Q: What surface of the target does the binder cover?

A: The target is a cytochrome c oxidase subunit from a flowering plant, and the binder is an antibody Fv. The modelled site is a largely helical face, with aromatic and charged side chains, flanked by a loop and the C-terminal tail. All structures and outcomes here are computed predictions, not laboratory measurements.

Q: These are the starting sequences.

Target: MDEIELKTAPVDFRFPTTNQSRHCFTRYIEFHRCVASKGEEAGECDKFAKYYRSLCPGEWVDKWNEQRESGTFAGPL

Binder: VH: EVQLVESGGGLVQPGGSLRLSCAASGFTVYEYYMHWVRQAPGKGLEWVASIYPELDIISYADSVKGRFTISADTSKNTAYLQMNSLRAEDTAVYYCARGGDFDYSRPGYSYSSFAYWGQGTLVTVSS VL: DIQMTQSPSSLSASVGDRVTITCRASQSSSYSLAWYQQKPGKAPKLLIYSASTLQSGVPSRFSGSRSGTDFTLTISSLQPEDFATYYCQQSVFGRFTFGQGTKVEIK

Computed backbone of the complex, before any changes:
């Protein structure tokens, strides 16, 4: 009887936990750079918005949005 | 273990060119903000150039813009600084640096600070 | 470019002293200020990032704070290994600026 090992966490940090978080942030930056270049609501930027919204926890995005509005955001924007 | 090893420094005449290399290990250059920072003998630190390869974000200090070019070669896991039209005031130790690991609550660690540094390579521009 | 004014340019202190170094930014928007320590012949070492967050492995006698555009590095009780040059560094929109440095010397 084959048993699926349900208790084993991934042992290899090449798996997405760190990469997913970085990937989320990278797509968030990519979106806002697109908007800065092409204007808000440009259709060309919608795909980047879709990407970061599917990858990023809402609480992280809310925090980053607050930081951008207050001028305290430490990303490359 | 993150390591950065600079090479390519040396003596060059004014108007000459030199290419610096920053060989990276323990991480993938493509995914990180990479920087060159220089320090003239007896002087303070001066930022020179930065690259974030994944998004092709590149920036230069005004003092080197138009003369220096930063680049990265993902296949060699190496960042480069091509220095053309060198001047005496470019004489310095050149450090390669990397931003810190990503922290979503404090992205400045990755994108606004220099967490890892190489040993530096000396560039001397004189007649 | 961002203007950073770091003071003092040098100071003399004794072991056990409280030491304070200040950087003033030309813009009030920077929370991404970092502090570095450098000893002769060595690369700089990151001490504090995001104005007040201590880098891993840095002793707790180091602290950073912000008041408006003024940023402060404090060493609560100076140790012999703390005699070095200190730099602040700010970034805005992917550009980076170091302060002029503060040399901390033994009195």
């Amino acid at each position: 009887m084959d048993e699926i090992e349900l208790k084993t966490a991934p042992v290899d940090f090449r798996f997405p936990t760190t990469n997913q978080s970085r990937h989320c942030f990278t797509r968030y930056i990519e979106f806002h750079r697109c908007v800065a270049s092409k204007g808000e609501e440009a259709g060309e930027c919608d795909k980047f918005a879709k990407y970061y919204r599917s990858l990023c926890p809402g609480e992280w995005v809310d925090k980053w949005n607050e930081q951008r509005e207050s001028g305290t955001f430490a990303g490359p924007l | 273990e993150v390591q950065l090893v600079e090479s390519g420094g040396g003596l060059v005449q004014p108007g000459g060119s030199l290419r610096l290399s920053c060989a990276a290990s323990g991480f993938t250059v493509y995914e990180y903000y990479m920087h060159w920072v220089r320090q003239a003998p007896g002087k303070g630190l001066e930022w020179v150039a930065s690259i974030y390869p994944e998004l092709d974000i590149i920036s230069y200090a005004d003092s080197v813009k138009g003369r220096f070019t930063i680049s990265a070669d993902t296949s060699k896991n190496t960042a480069y600084l091509q220095m053309n039209s060198l001047r005496a005031e470019d004489t310095a130790v050149y450090y390669c640096a990397r931003g810190g690991d990503f922290d979503y609550s404090r992205p400045g660690y990755s994108y606004s600070s220099f967490a890892y540094w190489g040993q530096g390579t000396l560039v001397t521009v004189s007649s | 470019d961002i203007q950073m004014t770091q003071s003092p340019s040098s100071l003399s202190a004794s072991v056990g002293d409280r030491v304070t170094i200040t950087c003033r930014a030309s813009q009030s928007s920077s929370y991404s200020l970092a502090w570095y320590q450098q000893k002769p012949g060595k690369a700089p070492k990151l001490l504090i990032y995001s104005a007040s967050t201590l880098q891993s492995g840095v002793p707790s006698r180091f602290s950073g704070s912000r008041s408006g555009t003024d940023f402060t590095l404090t060493i609560s009780s100076l140790q012999p290994e703390d005699f070095a040059t200190y730099y602040c560094q700010q970034s805005v929109f992917g550009r980076f600026t170091f302060g002029q440095g503060t040399k901390v010397e033994i009195k």

How are the residues labelled?

A: HC is the binder's heavy chain and LC its light chain. Numbering runs sequentially along each chain.

Q: Where does HC E31G, in CDR-H1, stand relative to the starting design?

A: Behind it in predicted binding. The mutation removes a negative charge and loosens the backbone, but neither design has a reliable pose, so contacts cannot explain the loss. The starting design stays.

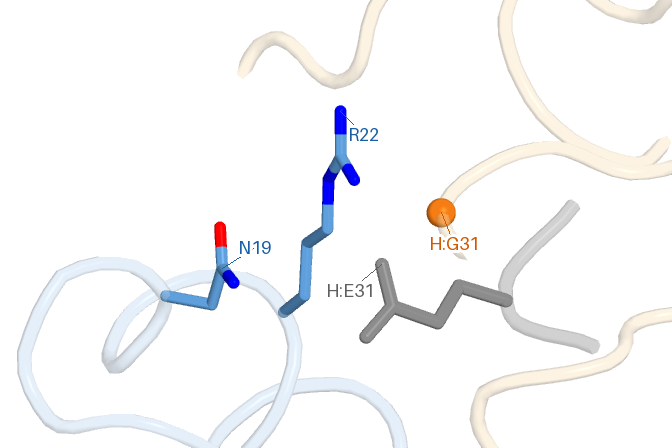
HC E31G near target Asn19 and Arg22, with the old side chain gray, the new one orange and target residues blue. These views use one predicted model apiece and draw its polar contacts as dashes; the description keeps to bonds found in a majority of the models.

Q: Is HC S112L with LC F93G, in CDR-H3 and CDR-L3, an improvement?

A: Yes, a predicted improvement, and both mutations carry forward. A credible pose now emerges. HC Leu112 packs against target Ala74, while LC Gly93 forms backbone-to-backbone hydrogen bonds with Phe73, Ala74 and Gly75 in the target's tail. Leucine offers a nonpolar surface, and glycine may let the backbones approach closely, though neither can take the credit alone.

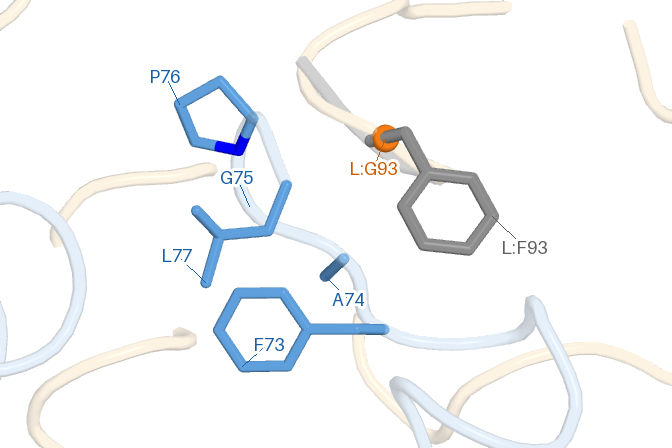
LC F93G beside target Phe73 through Leu77, with the old binder laid onto the new pose.

Q: What is the verdict on HC Y104P, in CDR-H3?

A: A help, by prediction, and it is kept. The tyrosine only grazes target Ser21 and Trp60, and the proline brushes those along with Pro16 and Thr18. Such light contacts explain little. Proline restricts the backbone, so it may steady the loop in a useful shape.

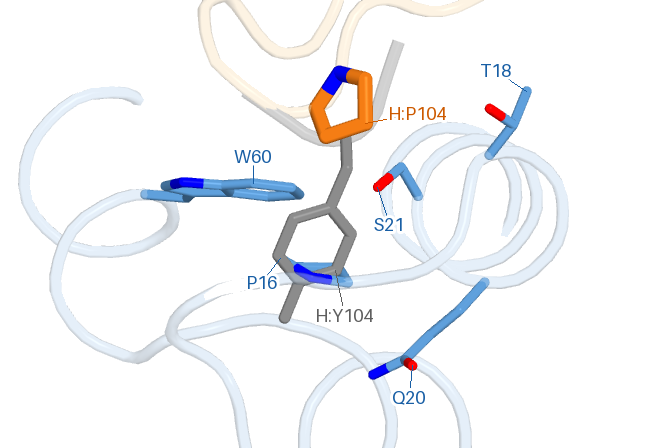
HC Y104P with target Pro16, Thr18, Gln20, Ser21 and Trp60.

Q: How does HC I57L, in CDR-H2, compare with the best design so far?

A: It falls behind in predicted binding and is set aside. Isoleucine rests against target Arg33 and Pro76, whereas leucine, branched farther from the backbone, keeps only Arg33. HC Tyr33 also loses Pro76. LC Ser30 gains a hydrogen bond to the backbone of target Thr72, which apparently does not make up the difference.

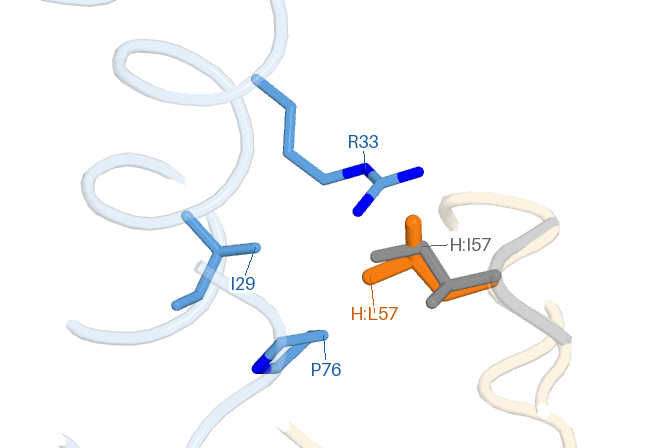
HC I57L with target Ile29, Arg33 and Pro76.

Q: Does HC I57L together with HC Y111F, in CDR-H3, improve matters?

A: Yes, predicted binding improves, and both are kept. The same Pro76 contacts disappear and the same Thr72 bond forms, while the HC Pro107 backbone gains a hydrogen bond to target Trp64. HC Phe111 lies against target Arg22 and Phe25, as the tyrosine does. Since I57L alone is a setback, the comparison points to Y111F. Perhaps this spot suits a ring without a hydroxyl to accommodate.

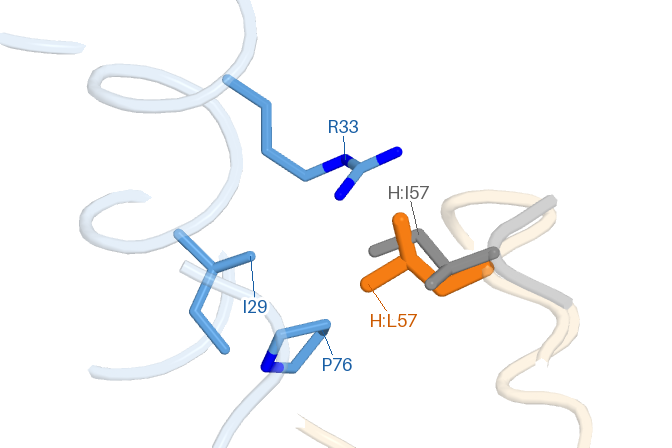
HC I57L with target Ile29, Arg33 and Pro76.

Q: Is HC Y52Q, in CDR-H2, a help, a hindrance or neither?

A: A large predicted hindrance, so it is dropped. The tyrosine hydrogen-bonds to target Arg22 and Thr26 and packs against Thr26. Glutamine can form hydrogen bonds too, yet makes no lasting contact. Nearby, HC Glu54 loses its salt bridge to Arg22 and its packing on Thr26, and HC Leu55 loses target Ile29. The rigid ring seems to position this whole stretch.

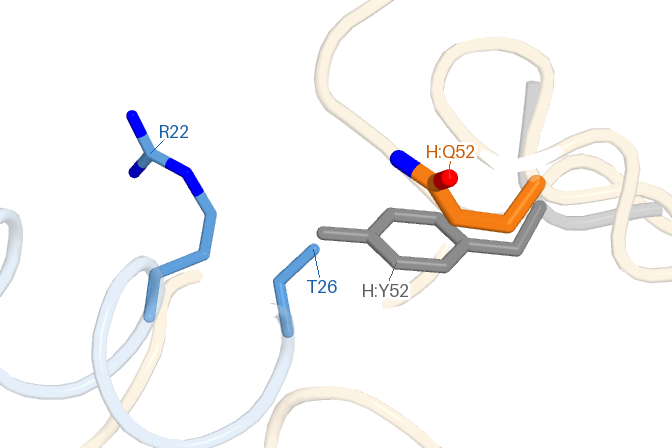
HC Y52Q with target Arg22 and Thr26.

Q: Where does the variant with HC E31W and HC E54Y stand?

A: Far behind in predicted binding, and neither is kept. HC Glu31 forms a salt bridge with target Arg22, and HC Glu54 with Arg22 and Arg27. The aromatic replacements still touch Arg22 and Thr26, respectively, but cannot pair with a positive charge. The hydrogen bonds from HC Tyr52 to Arg22 and LC Ser30 to target Thr72 also go. Lost charge pairing is the likely cause, though each mutation's share is unknown.

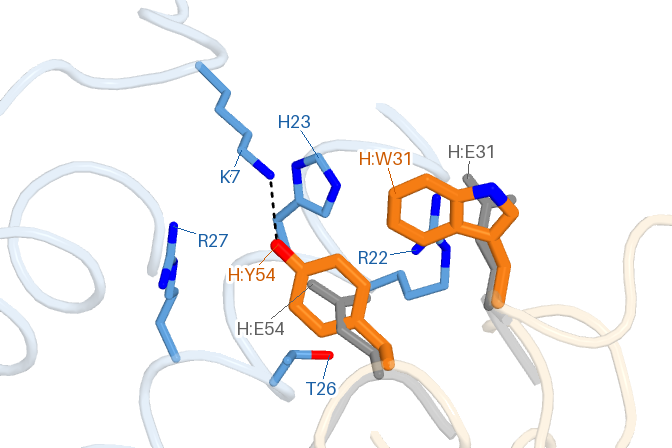
HC E54Y and E31W with target Lys7, Arg22, His23, Thr26 and Arg27.

Q: Is LC S91V, in CDR-L3, an improvement?

A: No, it is predicted to be on par, so serine stays. Both residues sit against target Ala74, and the extra nonpolar bulk brings no new partner. The bond from HC Pro107 to target Trp64 disappears with little apparent cost.

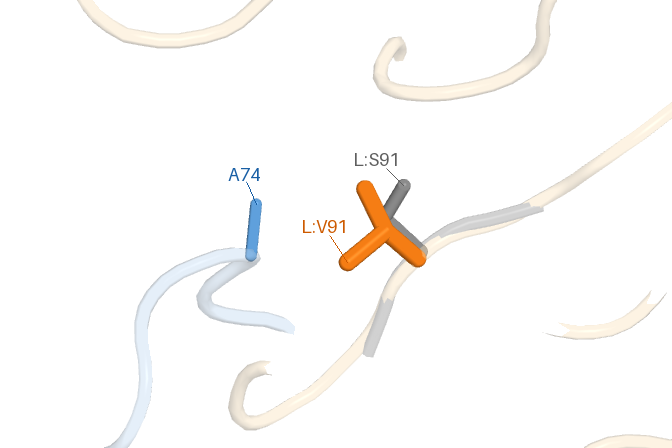
LC S91V beside target Ala74.

Q: What is the verdict on LC G93L with LC G94E?

A: A severe hindrance in the predictions, and both glycines stay. Between them, they hydrogen-bond to the backbone of target Phe73, Ala74 and Gly75. Those bonds vanish: LC Leu93 merely skims the tail, while LC Glu94 forms a salt bridge with target Arg33 and touches Pro76. Elsewhere, HC Tyr109 gains target Phe25 and Trp64, while HC Pro107 loses Trp64. The new contacts seem a poor substitute for backbone pairing.

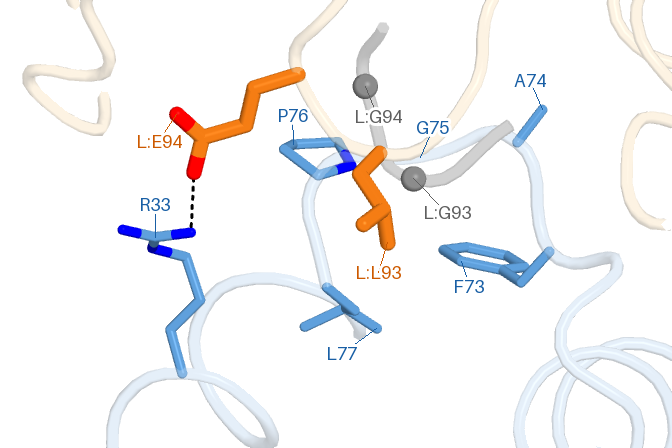
LC G93L and G94E with target Arg33 and Phe73 through Leu77.

Q: How does HC L57R with LC G93K compare with the best design so far?

A: It trails far behind in predicted binding and is discarded. HC Leu57 packs against target Arg33, and LC Gly93 pairs with the tail, but the variant has no dependable pose. An arginine might repel Arg33, and a lysine might crowd the tail. Neither idea can be checked from contacts.

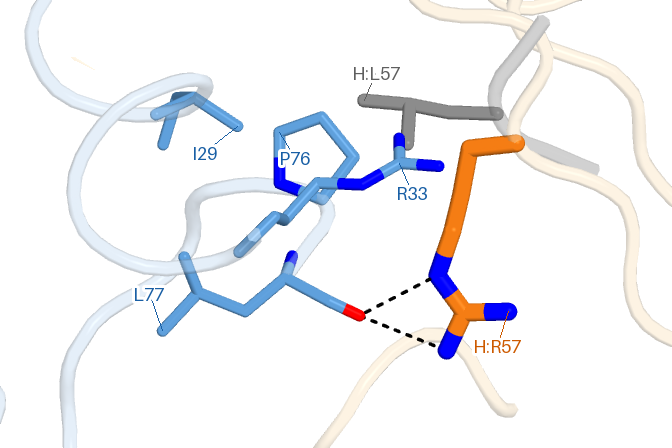
HC L57R with target Ile29, Arg33, Pro76 and Leu77.

Q: Does HC Y52R improve binding?

A: No, it is a large predicted step backward, and tyrosine stays. With the ring that engages target Arg22 and Thr26 gone, no convincing pose remains. Charge repulsion from Arg22 may contribute, but neutral glutamine also fares badly, so the missing tyrosine is the likelier common cause.

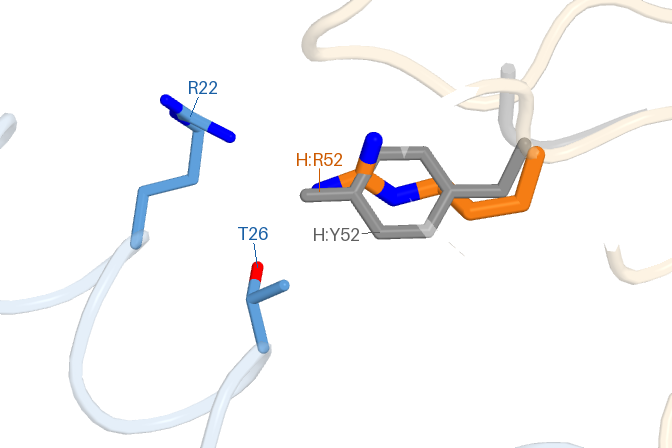
HC Y52R near target Arg22 and Thr26, with the variant laid onto the earlier design's pose.

Q: Does HC F111S with LC S32D, in CDR-L1, help or hinder?

A: It greatly hinders predicted binding, so neither carries forward. HC Phe111 covers target Arg22 and Phe25, whereas serine scarcely reaches Phe25. LC Asp32 sits more firmly against target Ala74 than the serine it replaces. HC Phe102 and Pro104 lose target Trp60, and HC Tyr52 loses its bond to Arg22. Removing the ring plausibly hollows out the interface, although the added charge may also cost something.

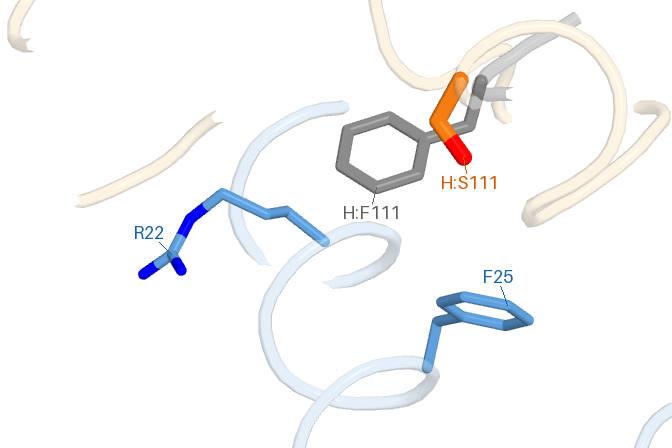
HC F111S with target Arg22 and Phe25.

Q: Where does HC L55Y, in CDR-H2, stand?

A: Far behind, as modelled, and leucine stays. Leucine fits against target Thr26, Ile29 and Glu30. Tyrosine gives up Ile29, reaches target His23 and Arg27, and hydrogen-bonds to His23. Its neighbours appear to pay for this: HC Tyr52 loses its bond to Thr26, and HC Glu54 loses both Thr26 and its salt bridge to Arg27.

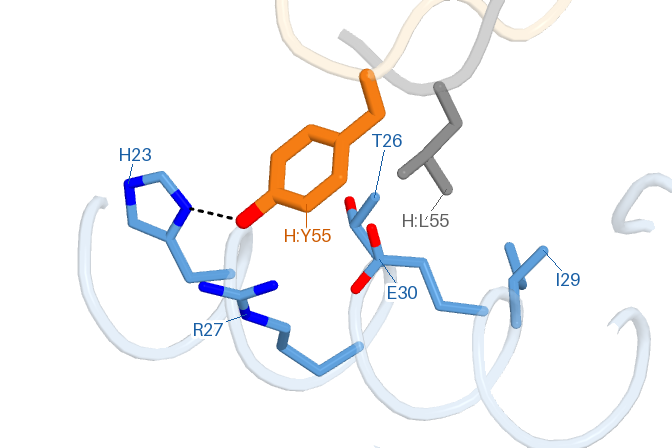
HC L55Y with target His23, Thr26, Arg27, Ile29 and Glu30.

Q: Is LC S91T with LC G93L an improvement?

A: No, a predicted step backward, and it is not kept. LC Thr91 touches target Ala74 as serine does, and LC Leu93 retains the backbone bonds to target Phe73 and Ala74, so the contacts do not explain the loss. The milder result does suggest that G94E contributes to the earlier, larger drop with G93L.

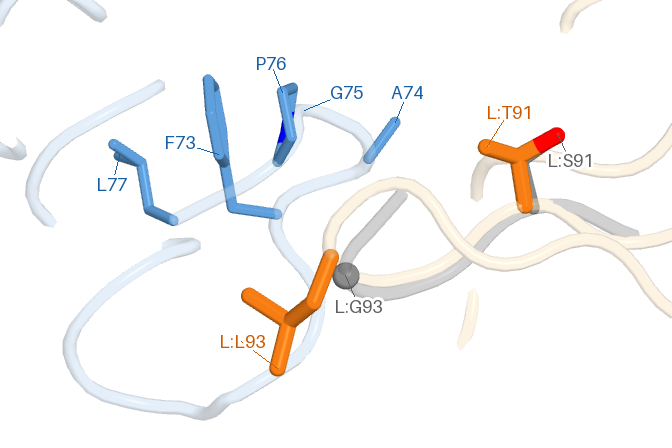
LC G93L and S91T beside target Phe73 through Leu77.

Q: What is the verdict on HC G108L, in CDR-H3?

A: A predicted help, and it carries forward. Glycine hardly touches target Phe25, while leucine nestles against both Phe25 and Phe73, probably filling a nonpolar gap between helix and tail. The HC Phe102 backbone also gains a hydrogen bond to target Thr18. The design improves despite losing the bonds from HC Pro107 to target Trp64 and LC Ser30 to target Thr72.

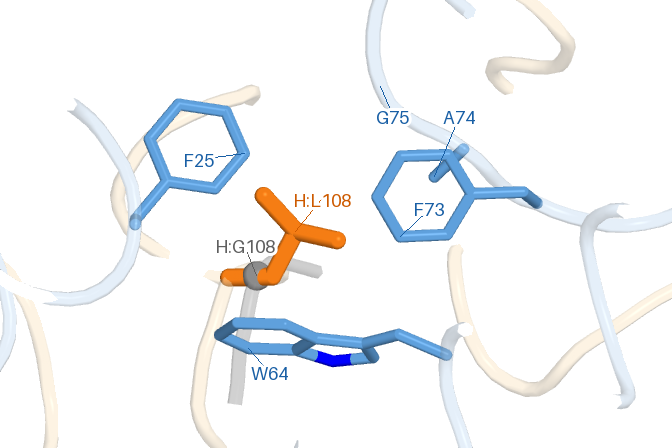
HC G108L with target Phe25, Trp64, Phe73, Ala74 and Gly75.

Q: With HC Leu108 in place, where does HC L55Y stand?

A: Behind the best design so far in predicted binding, so leucine stays. Tyrosine keeps target Thr26 and Glu30 but again misses Ile29. The same contacts from HC Tyr52 and Glu54 to target Thr26 and Arg27 disappear. In both settings, the larger ring seems to displace useful neighbours.

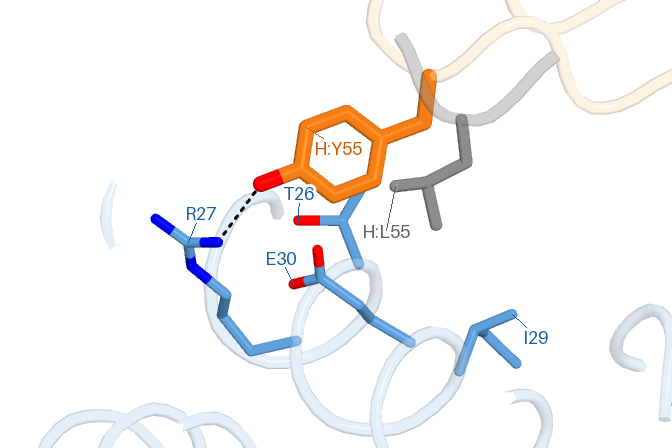
HC L55Y with target Thr26, Arg27, Ile29 and Glu30.

Q: Which design comes out best overall?

A: The one carrying HC I57L, Y104P, G108L, Y111F and S112L with LC F93G. Its predicted binding is far better than the starting design's, with moderate confidence in the interface.

Its sequence is: VH: EVQLVESGGGLVQPGGSLRLSCAASGFTVYEYYMHWVRQAPGKGLEWVASIYPELDLISYADSVKGRFTISADTSKNTAYLQMNSLRAEDTAVYYCARGGDFDPSRPLYSFLSFAYWGQGTLVTVSS VL: DIQMTQSPSSLSASVGDRVTITCRASQSSSYSLAWYQQKPGKAPKLLIYSASTLQSGVPSRFSGSRSGTDFTLTISSLQPEDFATYYCQQSVGGRFTFGQGTKVEIK

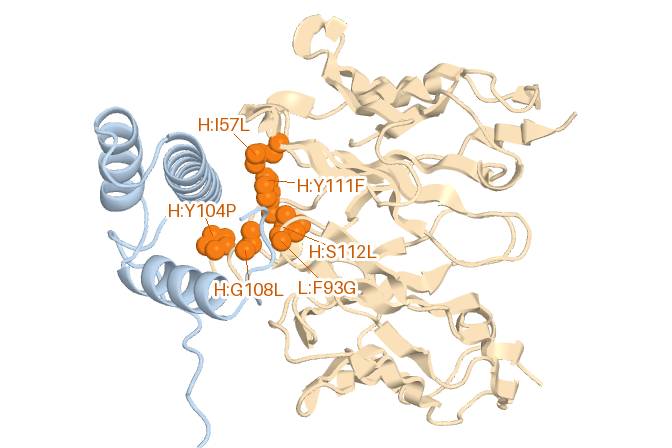
The final complex, with the target pale blue, the binder pale orange and side chains that differ from the start as orange spheres.

Q: What does this target want from a binder?

A: The predictions favor acidic side chains at HC 31 and 54 facing target Arg22 and Arg27, tyrosine at HC 52 bonding to Arg22 and Thr26, and leucine at HC 55 against Ile29.

In CDR-H3, they favor nonpolar packing. HC Phe102 and Phe111 cover target Arg22 and Phe25, HC Leu108 spans Phe25 and Phe73, and HC Leu112 meets Ala74. HC Pro104 rests against target Phe15 and Thr18, HC Pro107 against Trp60, and HC Tyr109 hydrogen-bonds to Gln67. For the target's tail, they favor glycines at LC 93 and 94, pairing backbone to backbone.

They argue against replacing HC Tyr52 or putting tyrosine at HC 55. On the less certain evidence of paired mutations, they also disfavor trading the glutamates for aromatics, shrinking HC Phe111, adding positive charge near target Arg33, or giving the two LC glycines side chains. A new contact is a poor bargain when it disrupts those around it.